The binder covers a largely hydrophobic surface of a DUF2141 domain-containing protein from Sphingomonadaceae, formed by strands and their neighboring loops.

Target: MRAIGLCLPLLLSTGAAPLTLPQPLSMALEGLRSAKGQVLICVTRDPDHFPDCSQDPDKRHFAIPASSAPVTLGQLAPGDYAIAIIHDENRNGRLDTFAGIPREGVGFSRNPVLRFGAPSFRSASFTIGGAPVAQDIHLKYFL

Starting design, a 77-residue helical minibinder: DEAMEEMEELVEALEELFADPEADIFEAMNALARLLRLVQANPNASPSVRRKARYFHRYWQRNGRELIRELFRMLNQ

In silico complex, binder last:
Amino acid sequence: MRAIGLCLPLLLSTGAAPLTLPQPLSMALEGLRSAKGQVLICVTRDPDHFPDCSQDPDKRHFAIPASSAPVTLGQLAPGDYAIAIIHDENRNGRLDTFAGIPREGVGFSRNPVLRFGAPSFRSASFTIGGAPVAQDIHLKYFL
Amino acid sequence: DEAMEEMEELVEALEELFADPEADIFEAMNALARLLRLVQANPNASPSVRRKARYFHRYWQRNGRELIRELFRMLNQ
Repeated sequence: MRAIGLCLPLLLSTGAAPLTLPQPLSMALEGLRSAKGQVLICVTRDPDHFPDCSQDPDKRHFAIPASSAPVTLGQLAPGDYAIAIIHDENRNGRLDTFAGIPREGVGFSRNPVLRFGAPSFRSASFTIGGAPVAQDIHLKYFL
Repeated sequence: DEAMEEMEELVEALEELFADPEADIFEAMNALARLLRLVQANPNASPSVRRKARYFHRYWQRNGRELIRELFRMLNQ
């Protein structure tokens, strides 16, 4: 239970913005195994560029120190977005595996339950428009 | 012995996790990694445990391939 923002509920009622205006997106991480290394982040609104947004013309991919969360991910135009993250704990930029099982931590917006394969864009998507958005992403580690 | 008992418990856990449509892949892979390490360290593991470890390992290799490929591309941007 949170006594969050009880002293600010009236201020939140004035925070609604026209649906056409860009809104800030912030991200917090839970379940980081360590504060070492970096977190690689993809933010996309194109299902064809989720979870790997390297070819997304919007170029919303970032690398931040794992210790720097929570962070702002910018002002985003209205629309549906999804976030994919990977915790590159040793900063080697390579997928480290044991028997084909990756060491790196991963997380996705809305924290969908994963079976096999990446989650669908829909299962991870959230809407920007009308208010600031915060995504609290849980890192999960295969190893 | 403790290692043999743990390997059998991990096989049972994996059978349950793979059969459960609500189970999280991360729990299954954590159990699989532990099982594979134990089999590697214990040449006396039973043939049944070895067969099941290979089954789950191959299942991951076939069905986890797309996720691994996408993670690799994210790391090599």

Nothing here was measured in a lab: the structures are predictions, and each outcome is judged from them. Target residues are labelled as such; all others belong to the binder. The incumbent is the best design so far.

## Candidate 1

Problem: Loop residue E22 grazes target V113. Does E22N weaken binding?

Solution: No, predicted binding is about the same. N22 also just brushes target V113, so little seems to be at stake. The starting design stays.

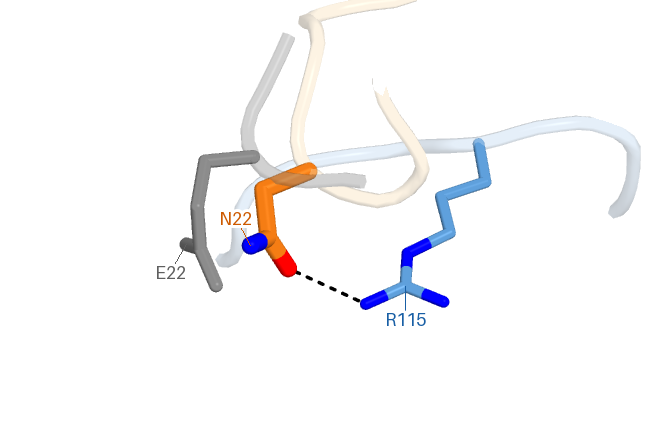
E22N near target R115, with the old side chain gray, the new one orange and target residues blue. Dashes in these pictures mark polar contacts in a single prediction; the description keeps to bonds found in a majority of the models.

## Candidate 2

Problem: L71, in helix 3, rests against target I86, L95, P102 and V106. Is binding better after L71R, or not?

Solution: It is predicted to be far worse. The binder cannot be placed reliably, probably because this greasy patch accommodates a charge poorly.

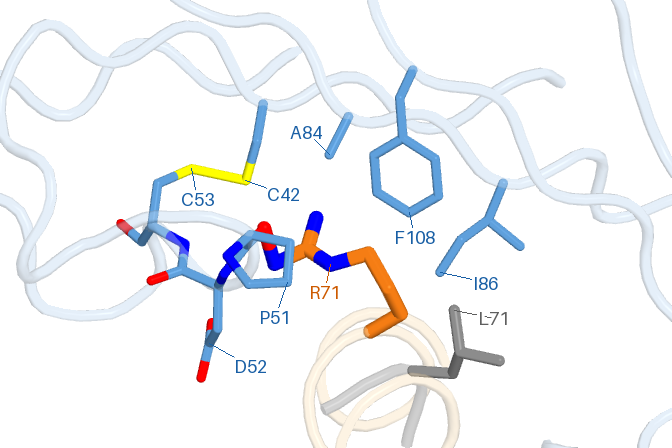
L71R among target P51, D52, I86 and F108.

## Candidate 3

Problem: Loop residue A23 makes a backbone hydrogen bond to target R115, and L71 occupies the hydrophobic patch. A colleague expects A23G+L71F to bind more poorly than the incumbent. Do you agree?

Solution: Yes, modelled binding is weaker. Both position 23 and D20 lose their bonds to target R115, while F71 shifts to target P51 and F108. A looser loop or the bulky ring could be responsible.

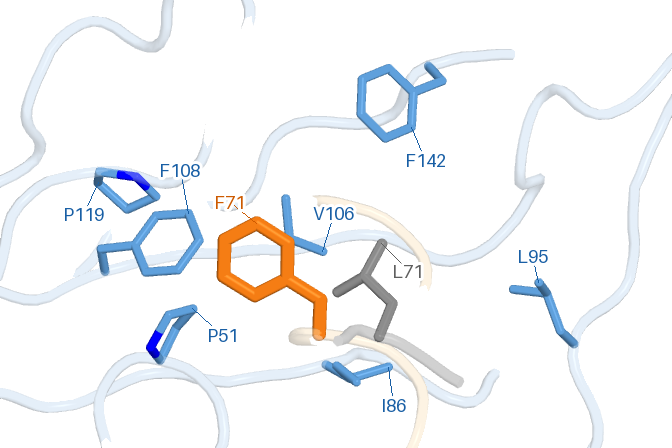
L71F with target P51, I86, V106 and F108.

## Candidate 4

Problem: L36 in helix 2 touches target F98, and Y59 in helix 3 touches target F116. Would L36R+Y59I outcompete the incumbent?

Solution: No, it would be expected to lose badly, and no trustworthy arrangement emerges. Either mutation may spoil packing against a target phenylalanine.

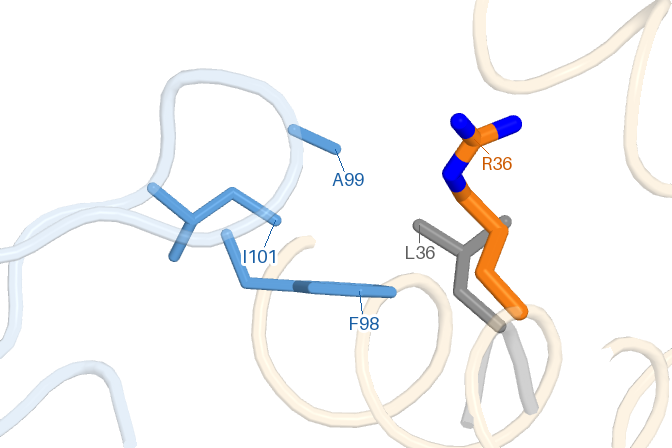
L36R beside target F98, A99 and I101.

## Candidate 5

Problem: L71 still contacts target I86, L95, P102 and V106. Does the L71I variant bind less or more avidly?

Solution: More avidly, by prediction, and it becomes the incumbent. I71 meets target V106 and F142, while L67 gains target F116 and L75 gains target E104. Branching nearer the backbone may seat helix 3 better.

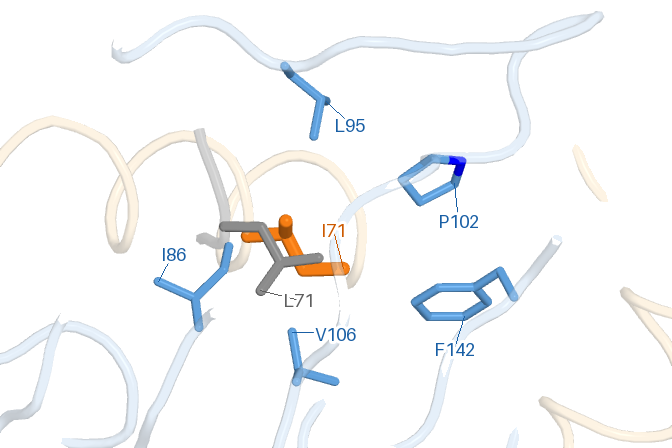
L71I amid target I86, L95, P102, V106 and F142.

## Candidate 6

Problem: In helix 2, I25 lies along target L114, R115 and F116, while F26 touches target V106, L114, K140, Y141 and F142. Does I25V+F26V make a weaker binder?

Solution: No, a stronger one in the model, and both mutations carry forward. V25 keeps those neighbors and the backbone hydrogen bond with target L114. V26 retains target L114, K140 and F142, and D24 trades its salt bridge with target K140 for contact with target V113. Smaller side chains may fit more easily, though neither valine can be credited alone.

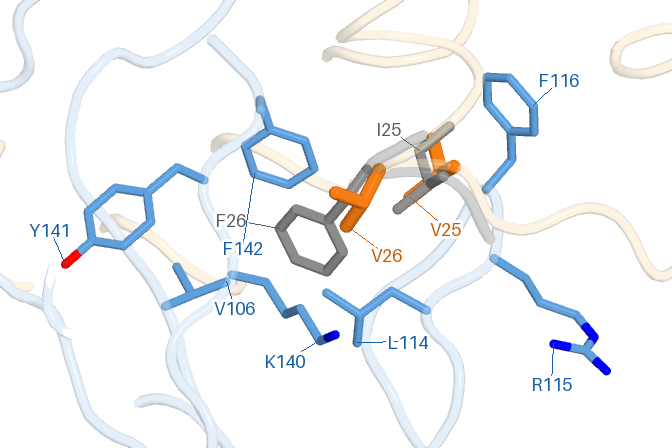
I25V+F26V against target L114, F116, K140 and F142.

## Candidate 7

Problem: N30, in helix 2, hydrogen-bonds to the backbone of target Y141 and F142. Does N30R improve binding, or not?

Solution: Computed binding is essentially unchanged, so N30 stays. R30 keeps the bond to target Y141 and the backbone pairing with target F142, which may explain the tolerance.

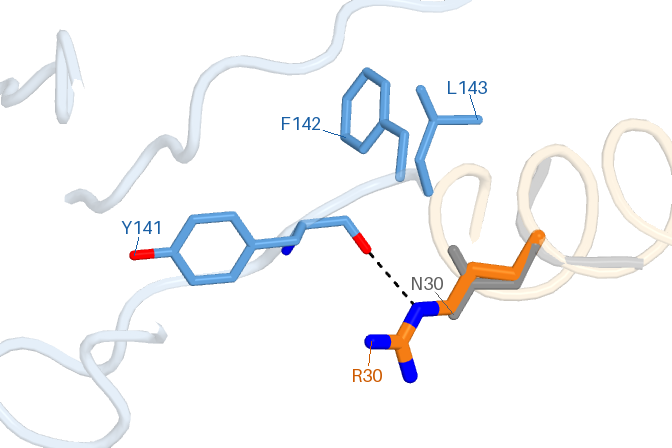
N30R beside target Y141, F142 and L143.

## Candidate 8

Problem: V25 lies along target L114 to F116, and I71 now touches target V106, F108 and A118. Is a colleague justified in thinking V25I+I71L binds more poorly?

Solution: Yes, far more poorly in the prediction. I25 keeps the same partners, but L71 contacts target I86 and V106, and N30 loses its backbone pairing with target F142. Together with candidate 5, this suggests that shape matters at 71, although position 25 may contribute.

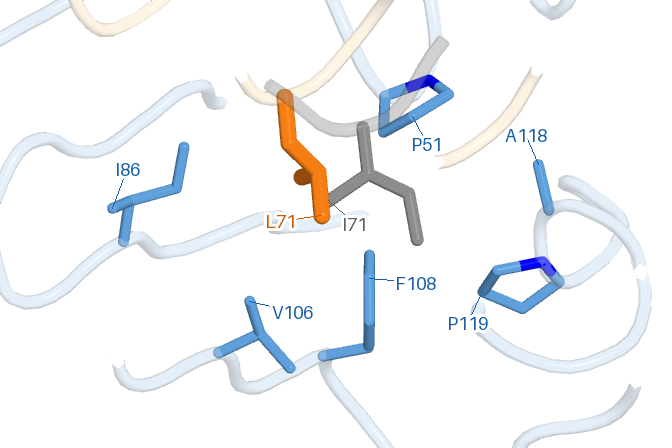
I71L with target I86, V106, F108 and A118.

## Candidate 9

Problem: In helix 3, W60 hydrogen-bonds to the backbone of target G100 and touches target I101 and F116. L67 meets target F116, G117 and F142. Would W60F+L67F beat the incumbent to the target?

Solution: No, it is predicted to lose heavily. F60 touches target G100 and I101 but lacks tryptophan's hydrogen-bond donor, and F67 exchanges target F116 for target A118. N30 again loses its backbone pairing. Either the missing donor or the added bulk could be the cause.

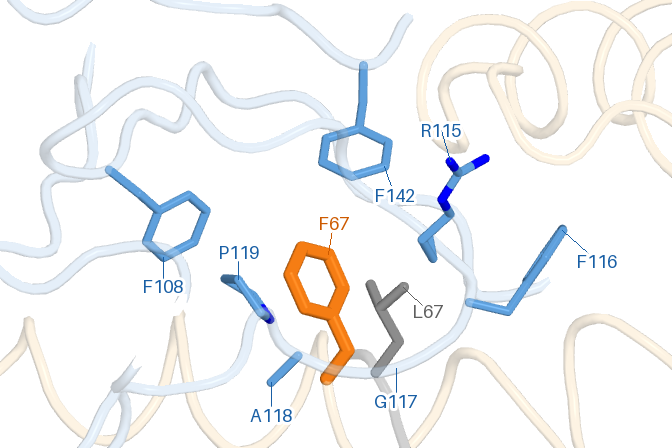
L67F near target F116, G117, A118 and F142.

## Candidate 10

Problem: Loop residue R73 forms a salt bridge with target D52. Is binding less or more avid with R73G?

Solution: More avid, as computed, making this the incumbent. G73 hardly reaches target D52, but V25 gains target F142 and I71 gains target P119, while a few contacts elsewhere lapse. Glycine's flexibility may let the chain's end settle, outweighing the salt bridge.

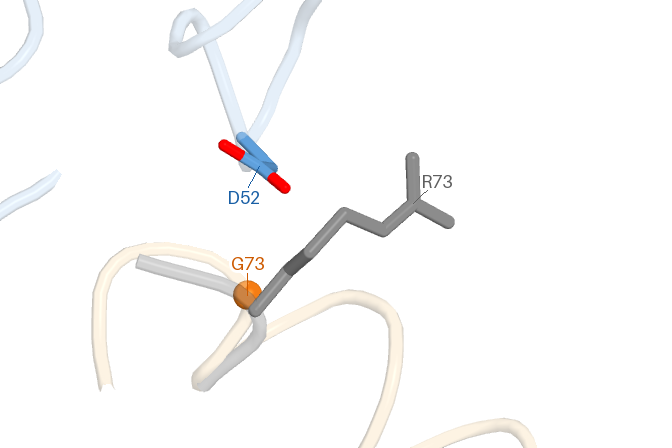
R73G beside target D52.

## Candidate 11

Problem: N30 bonds to target Y141 and F142. Loop residue N76 pairs its backbone with target G93 and L95 and leans on target R94. Does N30R+N76D weaken binding?

Solution: No, predicted binding holds level, and the incumbent remains. Both new residues preserve their backbone pairings, which presumably depend little on these side-chain swaps.

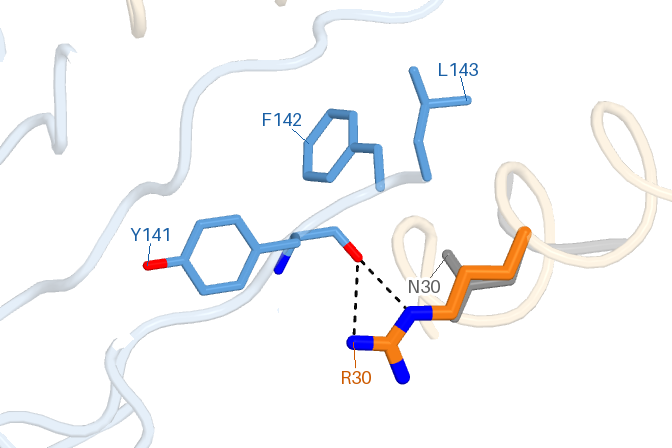
N30R with target Y141, F142 and L143.

## Candidate 12

Problem: M4, in helix 1, has no lasting contact with the target. Is binding better after M4L?

Solution: No better and no worse in the model, so M4 stays. L4 is also away from the interface, the likely reason.

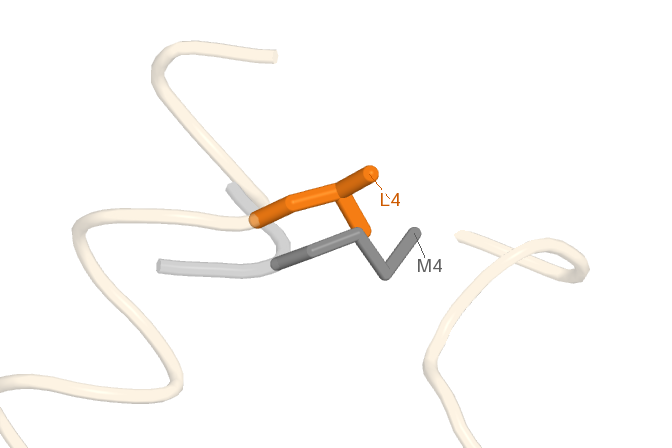
M4L, with no target residue near enough to draw.

## Candidate 13

Problem: L32, in helix 2, sits against target I101. A colleague suspects that L32I binds more poorly. What is your opinion?

Solution: The prediction agrees, by a wide margin. I32 still touches target I101, so local contacts do not explain the drop. Elsewhere, V25 loses target F142 and N30 loses its backbone pairing there, hinting that the helix shifts.

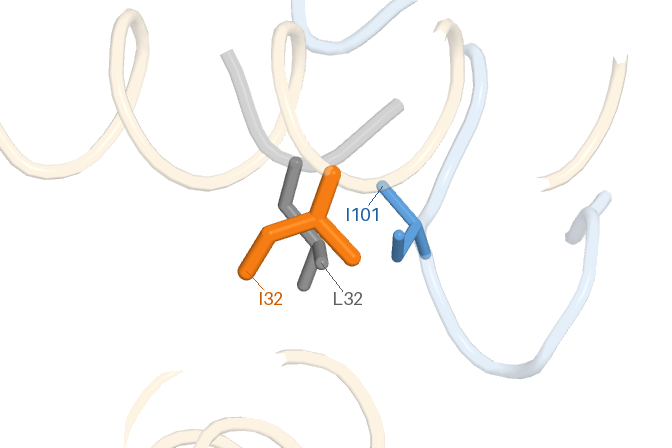
L32I against target I101.

## Candidate 14

Problem: N30 bonds to target Y141 and F142, while N63 in helix 3 has no consistent target partner. Would N30R+N63I outcompete the incumbent?

Solution: Plausibly not; they are modelled as evenly matched, and neither mutation is kept. R30 preserves the backbone pairing and I63 reaches target F116, but V25 and L67 lose target F142, perhaps cancelling any gain.

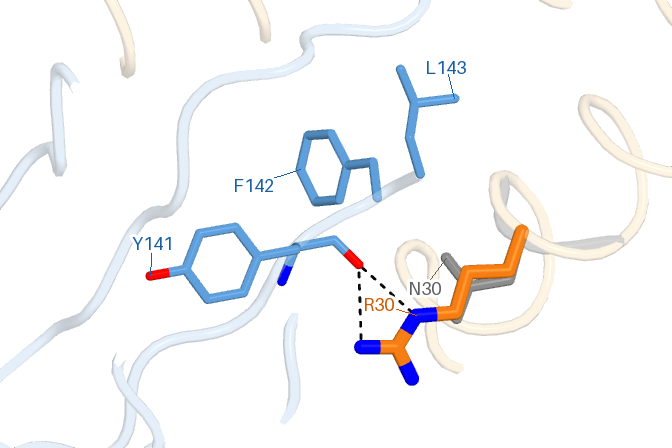
N30R alongside target Y141, F142 and L143.

## Candidate 15

Problem: L67 nestles against target F116, G117 and F142. Does the L67E variant bind less or more avidly?

Solution: Far less avidly, by prediction. E67 retains only target G117. A carboxylate is probably a poor partner for the two aromatic rings.

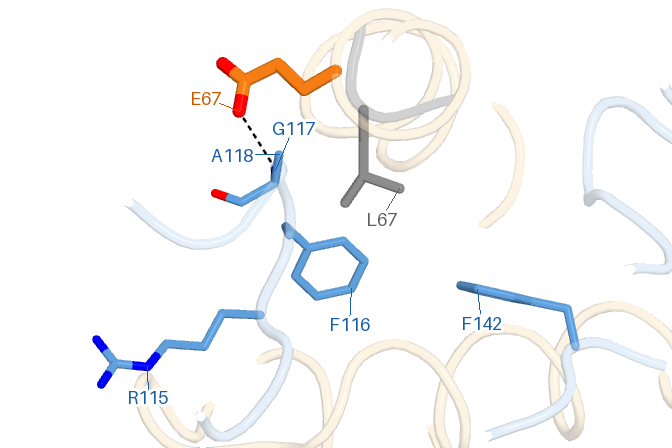
L67E among target F116, G117 and F142.

## Candidate 16

Problem: Neither S48 nor Q61, both in helix 3, steadily touches the target. Does S48R+Q61L make a weaker binder?

Solution: Yes, a much weaker one as computed. R48 stays clear and L61 only skims target A99 and G100, which explains little. The effect may be indirect, since backbone bonds vanish between E22 and target R115 and between N30 and target F142.

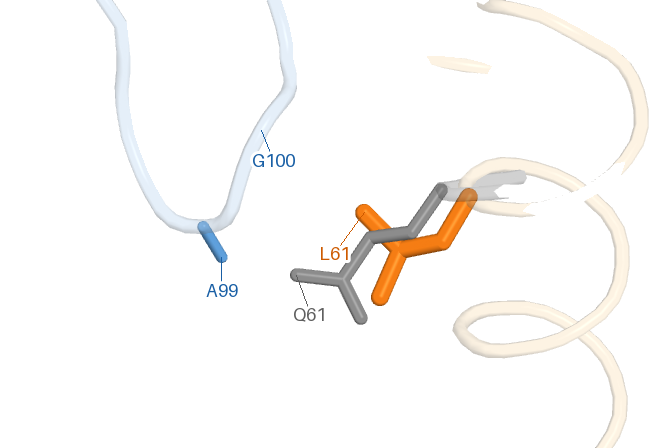
Q61L near target A99 and G100.

## Candidate 17

Problem: A33, in helix 2, touches target F98, and I71 contacts target V106, F108, A118 and P119. Is binding better after A33Q+I71P, or not?

Solution: It is predicted to be far worse, with no dependable bound structure. Proline may disrupt helix 3, or glutamine may crowd target F98.

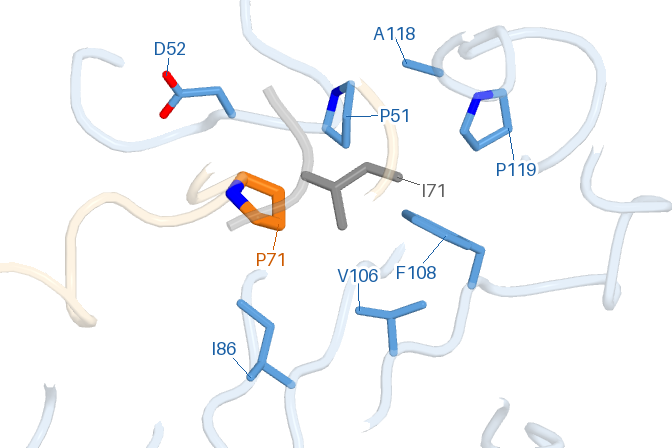
I71P with target V106, F108, A118 and P119.

## What the predictions favor

The best design is candidate 10, carrying I25V+F26V+L71I+R73G, and it is predicted to bind far better than the start.

Final design: DEAMEEMEELVEALEELFADPEADVVEAMNALARLLRLVQANPNASPSVRRKARYFHRYWQRNGRELIREIFGMLNQ

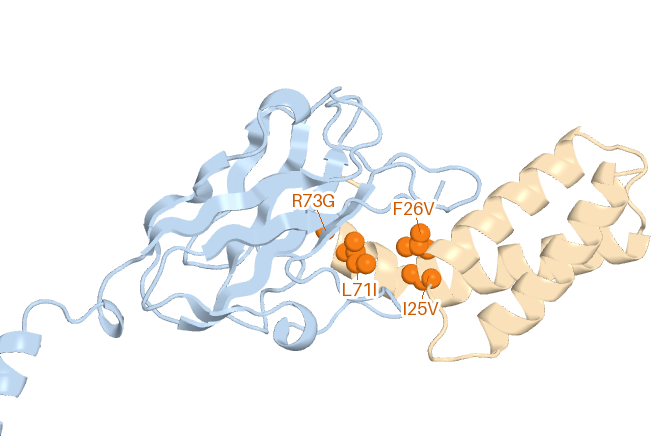
The final complex, with the target pale blue, the binder pale orange and mutated side chains as orange spheres.

The predictions favor closely fitted hydrophobic side chains. Valines at 25 and 26 work as a pair against target L114 and F142. Leucine suits position 32 by target I101 and position 67 by target F116 and F142, while isoleucine suits 71 by target V106 and F108. A33 and L36, mutated only alongside other positions, cover target F98. F72, M74 and L75, never mutated, gather around target I86.

Hydrogen bonds to the target's backbone frame this packing: V25 to target L114, N30 to target Y141 and F142, W60 to target G100, and N76 to target G93 and L95. Arginine at 30 and aspartate at 76 are tolerated with their backbone pairings intact, and glycine at 73 is preferred to a salt-bridging arginine.

The models argue against arginine at 71, glutamate at 67 and isoleucine at 32. They also counsel against disturbing the backbone pairing of position 30 with target F142, whose loss accompanies several large predicted drops.